Designing an antibody Fv against a putative pterin-4-alpha-carbinolamine dehydratase

The target, a putative pterin-4-alpha-carbinolamine dehydratase from Pseudomonadaceae: MSDAQPSQVQAAAAEESRVSDEELTTLLEQIPDWNIRVRNGVKQLEKVYGFKDFKQALNFVNAVGGMAEKANHHPALLLEWGQVTVTWWSHEIKGLHPRDFQLASRTDELSK

The starting Fv, with each chain numbered sequentially: VH: EVQLLESGGGLVQPGGSLRLSCAASGFTFSDYTMSWVRQAPGKGLEWVSAIYGDGSTSYYADSVKGRFTISRDNSKNTLYLQMNSLRDEDTAVYYCAKLGDWALGTDGDDWGQGTLVTVSS VL: DIQMTQSPSSLSASVGDRVTITCQASQDIFKFLNWYQQRPGKAPKLLIFEADKLQTGVPSRFSGSGSGTDFTFTISSLQPEDIATYYCQQDFEYPFTFGQGTKLEIK

A model of the two together, with the target as the first chain:
Amino acid sequence: MSDAQPSQVQAAAAEESRVSDEELTTLLEQIPDWNIRVRNGVKQLEKVYGFKDFKQALNFVNAVGGMAEKANHHPALLLEWGQVTVTWWSHEIKGLHPRDFQLASRTDELSK
Amino acid sequence: EVQLLESGGGLVQPGGSLRLSCAASGFTFSDYTMSWVRQAPGKGLEWVSAIYGDGSTSYYADSVKGRFTISRDNSKNTLYLQMNSLRDEDTAVYYCAKLGDWALGTDGDDWGQGTLVTVSS
Amino acid sequence: DIQMTQSPSSLSASVGDRVTITCQASQDIFKFLNWYQQRPGKAPKLLIFEADKLQTGVPSRFSGSGSGTDFTFTISSLQPEDIATYYCQQDFEYPFTFGQGTKLEIK
Repeated sequence: MSDAQPSQVQAAAAEESRVSDEELTTLLEQIPDWNIRVRNGVKQLEKVYGFKDFKQALNFVNAVGGMAEKANHHPALLLEWGQVTVTWWSHEIKGLHPRDFQLASRTDELSK
Repeated sequence: EVQLLESGGGLVQPGGSLRLSCAASGFTFSDYTMSWVRQAPGKGLEWVSAIYGDGSTSYYADSVKGRFTISRDNSKNTLYLQMNSLRDEDTAVYYCAKLGDWALGTDGDDWGQGTLVTVSS
Repeated sequence: DIQMTQSPSSLSASVGDRVTITCQASQDIFKFLNWYQQRPGKAPKLLIFEADKLQTGVPSRFSGSGSGTDFTFTISSLQPEDIATYYCQQDFEYPFTFGQGTKLEIK
């Protein structure tokens, strides 16, 4: 008989997979214009990008979408006239993984 | 060093089946999307199928959809292509490929040397 | 599906020449474009990824440029070992389609 419930084992594994507070500081230095947001107890990486008009913002959304499909890791994208909000996090662990920081960095490269 | 070694090719009659294997080493197999690409004799390259690192999602070219199944065993570092209902036009060298990881920004794709499948009466 | 069209289908050039091959995508693929070299009887070899990034170990005479729908592959000074067929491939959306190839020969 197991000493722990399956949900407790899954929660412990997810906690171990998430970046630590020490790692978070180091990883954020690589993406200084990104912010940590907490929604429903889940840490997320978020940045708002500005554009001249809606067409350019939509174009950026599509570029990020292509990258997400190739990486098999998908962000939240909020498209508004002249503005895109990009939010990266890892759904399976309900938090941040080093890959979220890598993709945030690559998202910045796509905006240039 | 990334190494990809295809096997399982051979001669088969139309309507027959084959299973291709690709043994992978030199990288963390489960982190990478893998694909199959083929080339008919004297022809260009044709993308066939891909599967995500965790095995969750697979994609197929229309020419093989419903007949071919891509799969992977991450405990064995092995990629598979099950080919059913084979046709003459499936005759090709089949290459295994490891897709580059766009998130890491490192080198691009790596390919094996291929295995020949011949579908002939 | 995204169609990839290469030009020219074949070309002959002399050692030392600058060689240019173009690839056009049927829709915006941003910089999600690869260039492959395939020597006769050999497996394809990646030369350029993300439109303009040189794969490790590839000689600097090879380069790529472009974004959106129009892409260019250049050999700055053709060498005898560059005899091959060259392919572009988009990796923006599945299926990751290839161009039809450009056969390069030495005069």

All structures and binding changes here are computed predictions, not measurements.

Round 1. Light D28 has no steady target contact, while light F30 rests against target N59, N62 and A63. What happens to binding with light D28E + F30H? Result: Predicted binding improves, and this becomes the running best. Light H30 keeps target N59 and A63, light E28 grazes N59, and light F32 gains target L110. Either edit could be responsible.

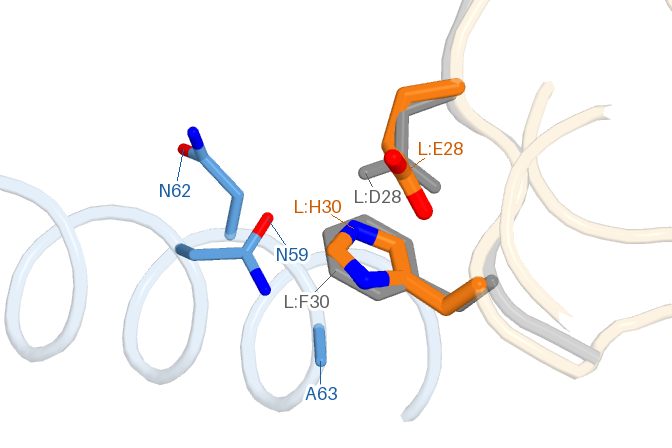
Light D28E + F30H near target N59, N62 and A63, with old side chains gray, new ones orange and target residues blue. These views use one predicted model apiece and draw its polar contacts as dashes; a bond that most other predictions lack is treated as absent in the text.

Round 2. Heavy A103 touches target L103, and light F32 covers target A63, G66, M67 and L110. Is heavy A103R + light F32W harmful or helpful? Result: Very harmful, the prediction suggests. No reliable bound structure emerges. Both larger side chains may crowd the target's helices.

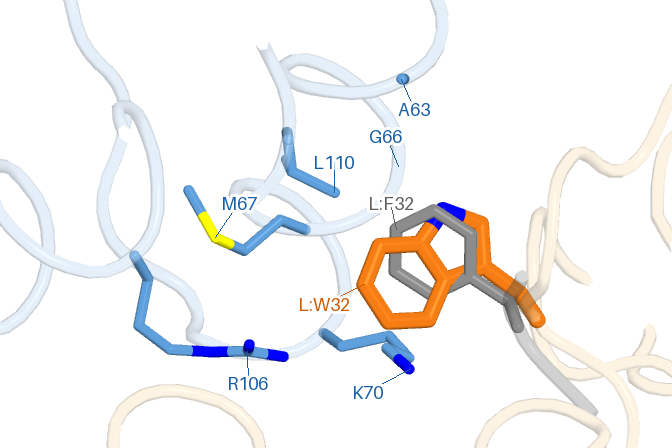
Light F32W near target A63, G66, M67 and L110.

Round 3. Heavy W102 lies against target M67, K70 and R106, and light H30 against target N59 and A63. After heavy W102G + light H30F, does binding go down? Result: Yes, it is predicted to fall sharply, leaving the docking uncertain. The starting design accommodates light F30, so suspicion falls on glycine, which removes packing surface and may loosen CDR-H3.

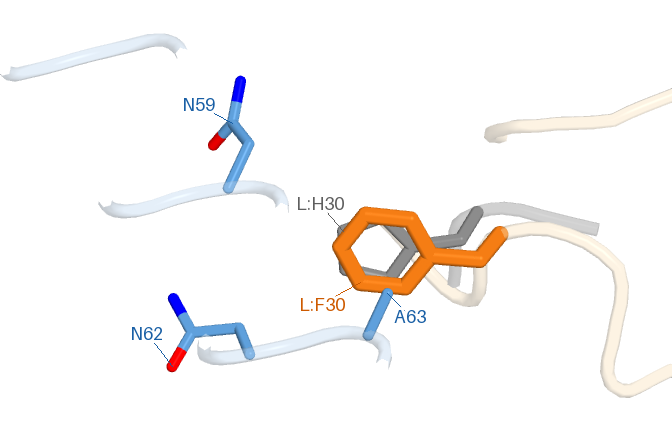
Light H30F near target N59, N62 and A63.

Round 4. The backbone of heavy L104 hydrogen-bonds to target Q102, and light F32 covers the patch around target M67. What happens with heavy L104Y + light F32I? Result: Modelled binding gets much weaker. The Fv cannot be placed reliably, so contacts offer no explanation.

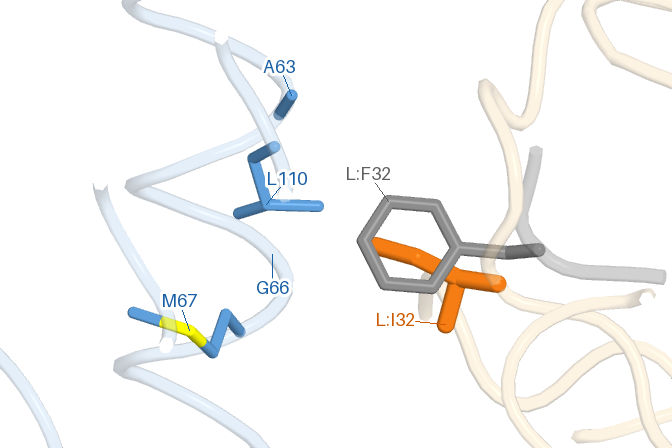
Light F32I near target A63, G66, M67 and L110.

Round 5. Heavy A103 and light F32 make nonpolar contacts, including target L103 and M67 respectively. Is heavy A103S + light F32Y harmful or helpful? Result: Harmful, by prediction. Serine hydrogen-bonds to target R99 and tyrosine to the backbone of target A63. However, the ring leaves target G66, M67 and L110, and heavy W102 loses target K70. The new bonds seem not to repay the lost packing.

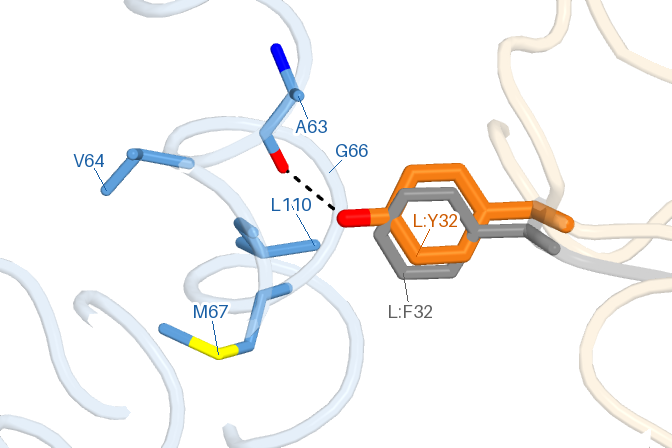
Light F32Y near target A63, G66, M67 and L110.

Round 6. Light H30, in CDR-L1, meets target N59 and A63. After light H30Q, does binding go down? Result: Yes, computed binding drops steeply, with no dependable complex. Histidine and phenylalanine can both sit here, suggesting that a flat ring suits this helix surface better than a flexible amide.

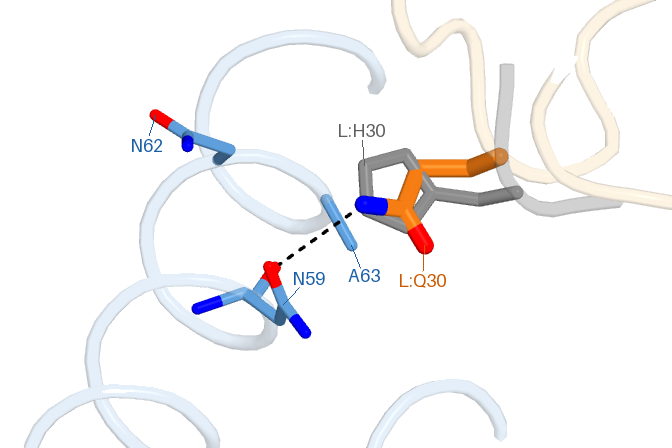
Light H30Q near target N59, N62 and A63.

Round 7. Heavy W102, in CDR-H3, spans target M67, K70 and R106. What happens with heavy W102P? Result: Predicted binding improves, and the edit joins the running best. Proline keeps target M67 and K70 and trades R106 for A71. Its ring may stiffen the loop while still offering a packing surface, neither of which glycine does.

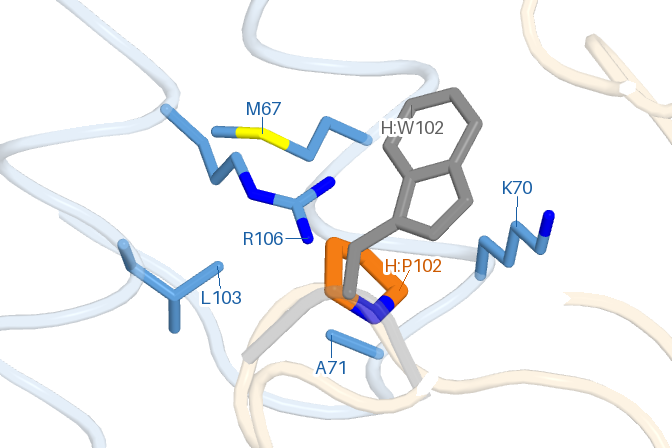
Heavy W102P near target M67, K70, A71 and R106.

Round 8. Heavy P102 touches target M67, K70 and A71, while light F92 lies over target N62 and G66. Is heavy P102W + light F92K harmful or helpful? Result: Very harmful, as modelled. Tryptophan regains its earlier contacts and heavy D101 pairs with target R99, but lysine only skims target N62 and G66. Losing aromatic packing probably adds to the cost of undoing round 7.

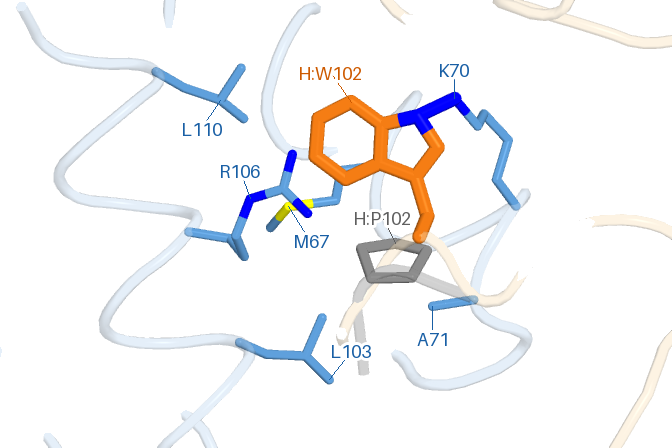
Heavy P102W near target M67, K70, A71 and R106.

Round 9. Heavy D101 and G105 just brush target A71 and Q102, respectively. After heavy D101M + G105Y, does binding go down? Result: Yes, a large drop is predicted, with no trustworthy placement. The faint original contacts do not explain it, though added bulk might reshape CDR-H3.

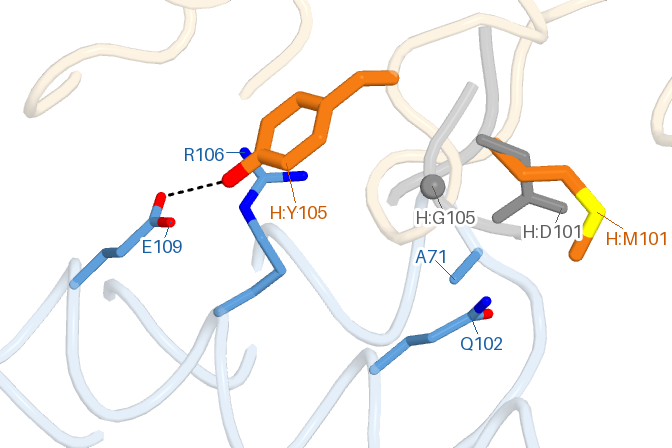
Heavy D101M + G105Y near target A71, Q102, R106 and E109.

Round 10. Light F32 covers the patch around target M67, and light E50 forms a salt bridge with target R106 near the like-charged target E109. What happens with light F32M + E50K? Result: Predicted binding is roughly unchanged, and the running best stays. Methionine keeps only target G66. Lysine pairs with target E109 in place of light K53 but sits near target R106, which gains a bond to the heavy G105 backbone. Gains and losses may cancel.

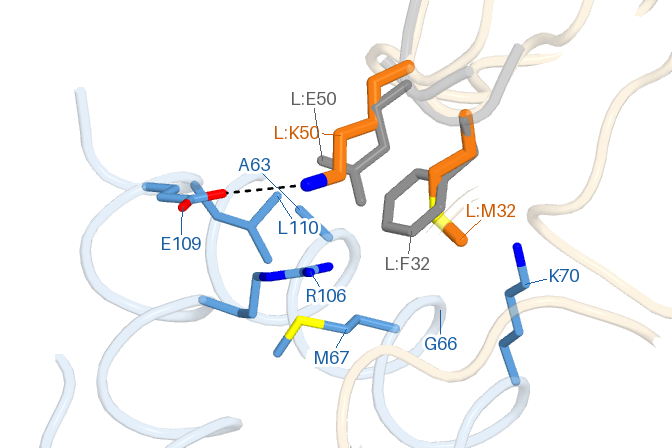
Light F32M + E50K near target G66, M67, R106 and E109.

Round 11. Heavy Y52, in CDR-H2, hydrogen-bonds to the side chain and backbone of target E69 and leans on target N72. Is heavy Y52D harmful or helpful? Result: Very harmful, according to the prediction. Aspartate bonds to target N72, but both it and heavy Y59 lose target E69. It is probably too short, and its charge may repel that glutamate.

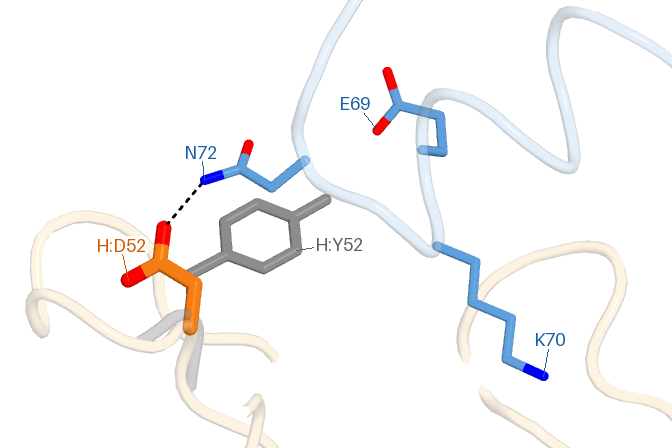
Heavy Y52D near target E69, K70 and N72.

Round 12. Heavy D101 grazes target A71, and light F32 sits on the patch around target M67. After heavy D101W + light F32W, does binding go down? Result: Yes, expected binding falls greatly, and the bound arrangement is unresolved. Light W32 also appears in round 2, hinting that it is too large, but it is never tested alone.

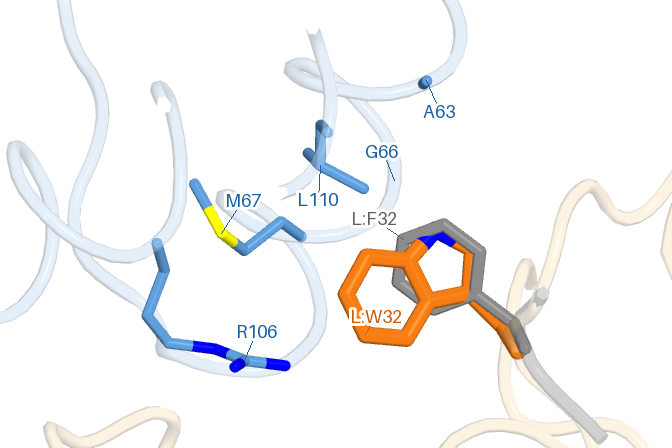
Light F32W near target A63, G66, M67 and L110.

Round 13. Heavy Y52 engages target E69 and N72, and heavy D54 lightly touches the latter. What happens with heavy Y52E + D54K? Result: Modelled binding gets weaker. Glutamate bonds to target N72 and lysine brushes target E92, but the bonds to target E69 vanish again, including that from heavy Y59. Even a longer acid seems a poor substitute for tyrosine.

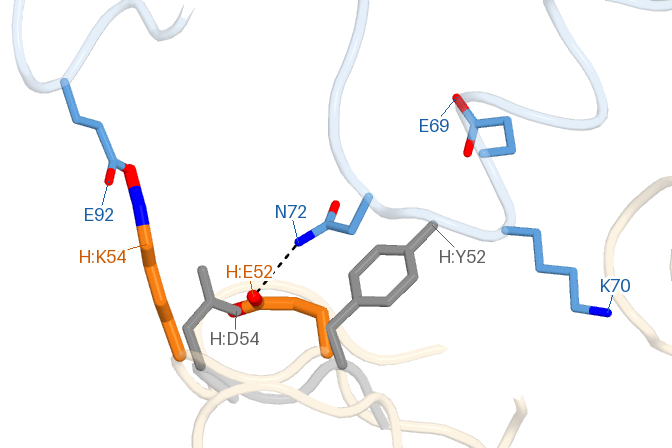
Heavy Y52E + D54K near target E69, N72 and E92.

Round 14. Light F32 covers the patch around target M67, and light D91 forms a salt bridge with target K70. Is light F32M + D91P harmful or helpful? Result: Very harmful in the prediction, which yields no convincing complex. Methionine is tolerated alongside another edit in round 10, so proline is the likelier cause: it removes the charge and may distort CDR-L3.

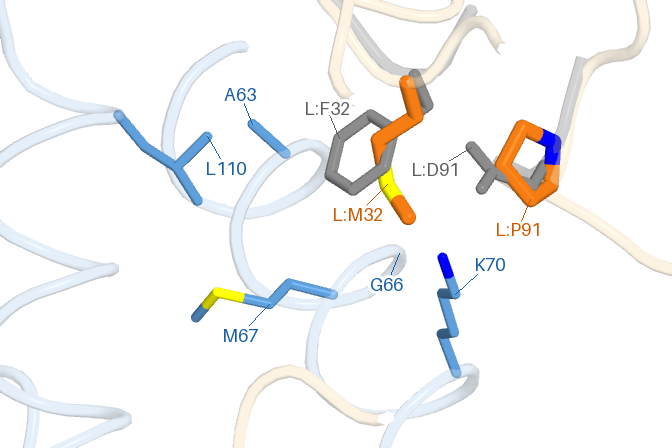
Light F32M + D91P near target G66, M67 and K70.

Round 15. Heavy L99 has no lasting target contact, and light Y94 only skims target E69. After heavy L99D + light Y94F, does binding go down? Result: No, predicted binding goes up instead, and both edits enter the running best. Neither residue gains contacts, but target R99 now pairs with heavy D101 and touches heavy A103, and the heavy P102 backbone bonds to target R106. Heavy Y52 loses its bond to the target E69 side chain. The benefit looks indirect, perhaps through a shift in CDR-H3.

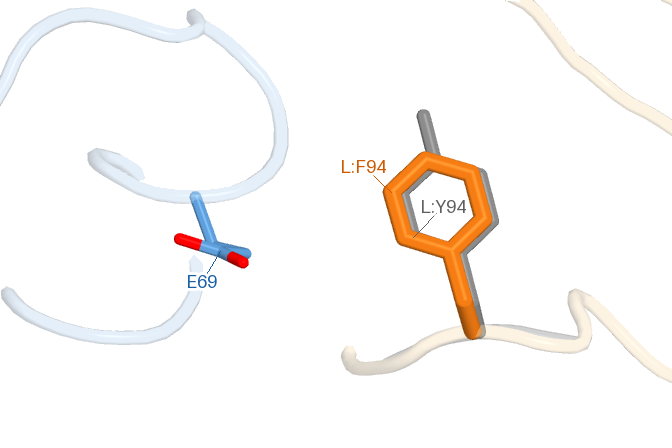
Light Y94F near target E69.

Round 16. Heavy D101 forms a salt bridge with target R99, and heavy A103 nestles against target R99 and L103. What happens with heavy D101Q + A103D? Result: Computed binding gets far weaker. Those contacts give way to glancing ones with target A71 and Q102, and heavy P102 loses its bond to target R106. Moving the acid apparently sacrifices both charge pairing and close fit.

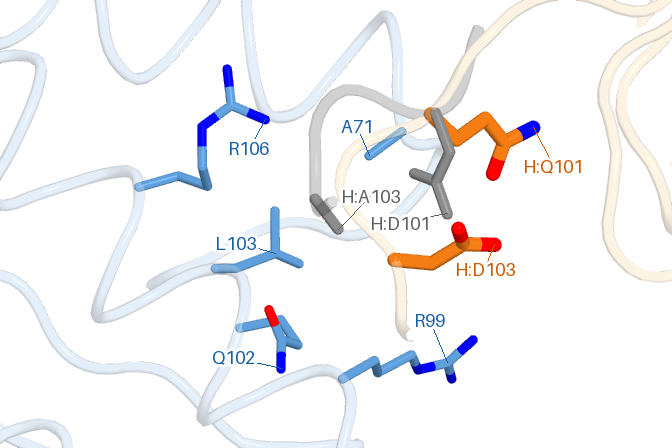
Heavy D101Q + A103D near target A71, R99, Q102 and L103.

Round 17. Light F32 contacts target A63, M67 and L110, and light F96 rests on target K70. Is light F32R + F96Y harmful or helpful? Result: Harmful, as predicted. Arginine lies against the like-charged target K70, which tyrosine scarcely reaches. Heavy D99 and D109 gain salt bridges to that lysine, but the lost nonpolar packing probably outweighs them.

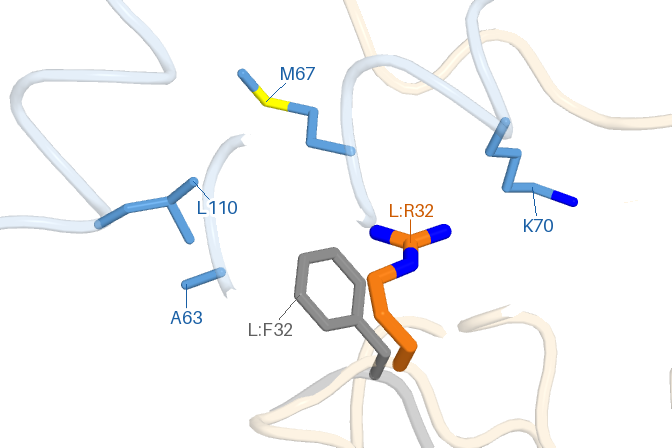
Light F32R near target A63, M67, K70 and L110.

The best design comes from round 15, carries heavy L99D + W102P and light D28E + F30H + Y94F, and is predicted to bind far better than the start: VH: EVQLLESGGGLVQPGGSLRLSCAASGFTFSDYTMSWVRQAPGKGLEWVSAIYGDGSTSYYADSVKGRFTISRDNSKNTLYLQMNSLRDEDTAVYYCAKDGDPALGTDGDDWGQGTLVTVSS VL: DIQMTQSPSSLSASVGDRVTITCQASQEIHKFLNWYQQRPGKAPKLLIFEADKLQTGVPSRFSGSGSGTDFTFTISSLQPEDIATYYCQQDFEFPFTFGQGTKLEIK

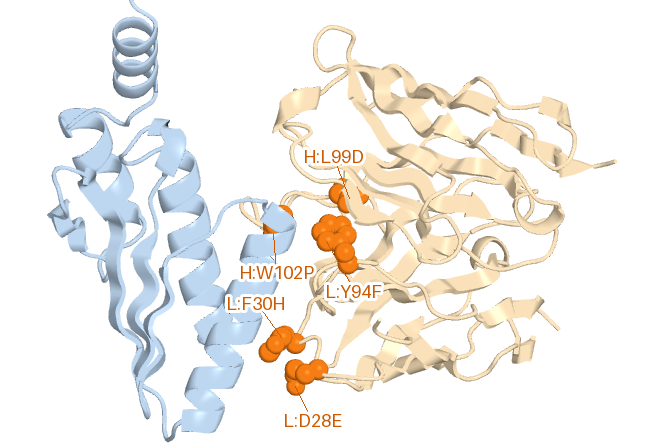
The final complex, with the target pale blue, the binder pale orange and changed side chains as orange spheres.

The predictions favor rings against the target's helices: light H30 on target N59 and A63, light F92 on target N62 and G66, light F32 on target A63, M67 and L110, and light F96 on target K70. In CDR-H3 they favor compact residues, heavy P102 and A103. The preferred polar contacts are heavy Y52 and Y59 with target E69, and acids facing the target's bases: heavy D101 with R99, light D91 with K70, and light E50 with R106, though that last pairing may be exchangeable. Heavy D99 and light E28 and F94 are supported only as parts of paired edits.

Single edits argue against aspartate at heavy 52 and glutamine at light 30. With less certainty, paired edits argue against bulkier or polar replacements at light 32, proline at light 91, lysine at light 92, glycine at heavy 102, charge at heavy 103, and removing the acid at heavy 101.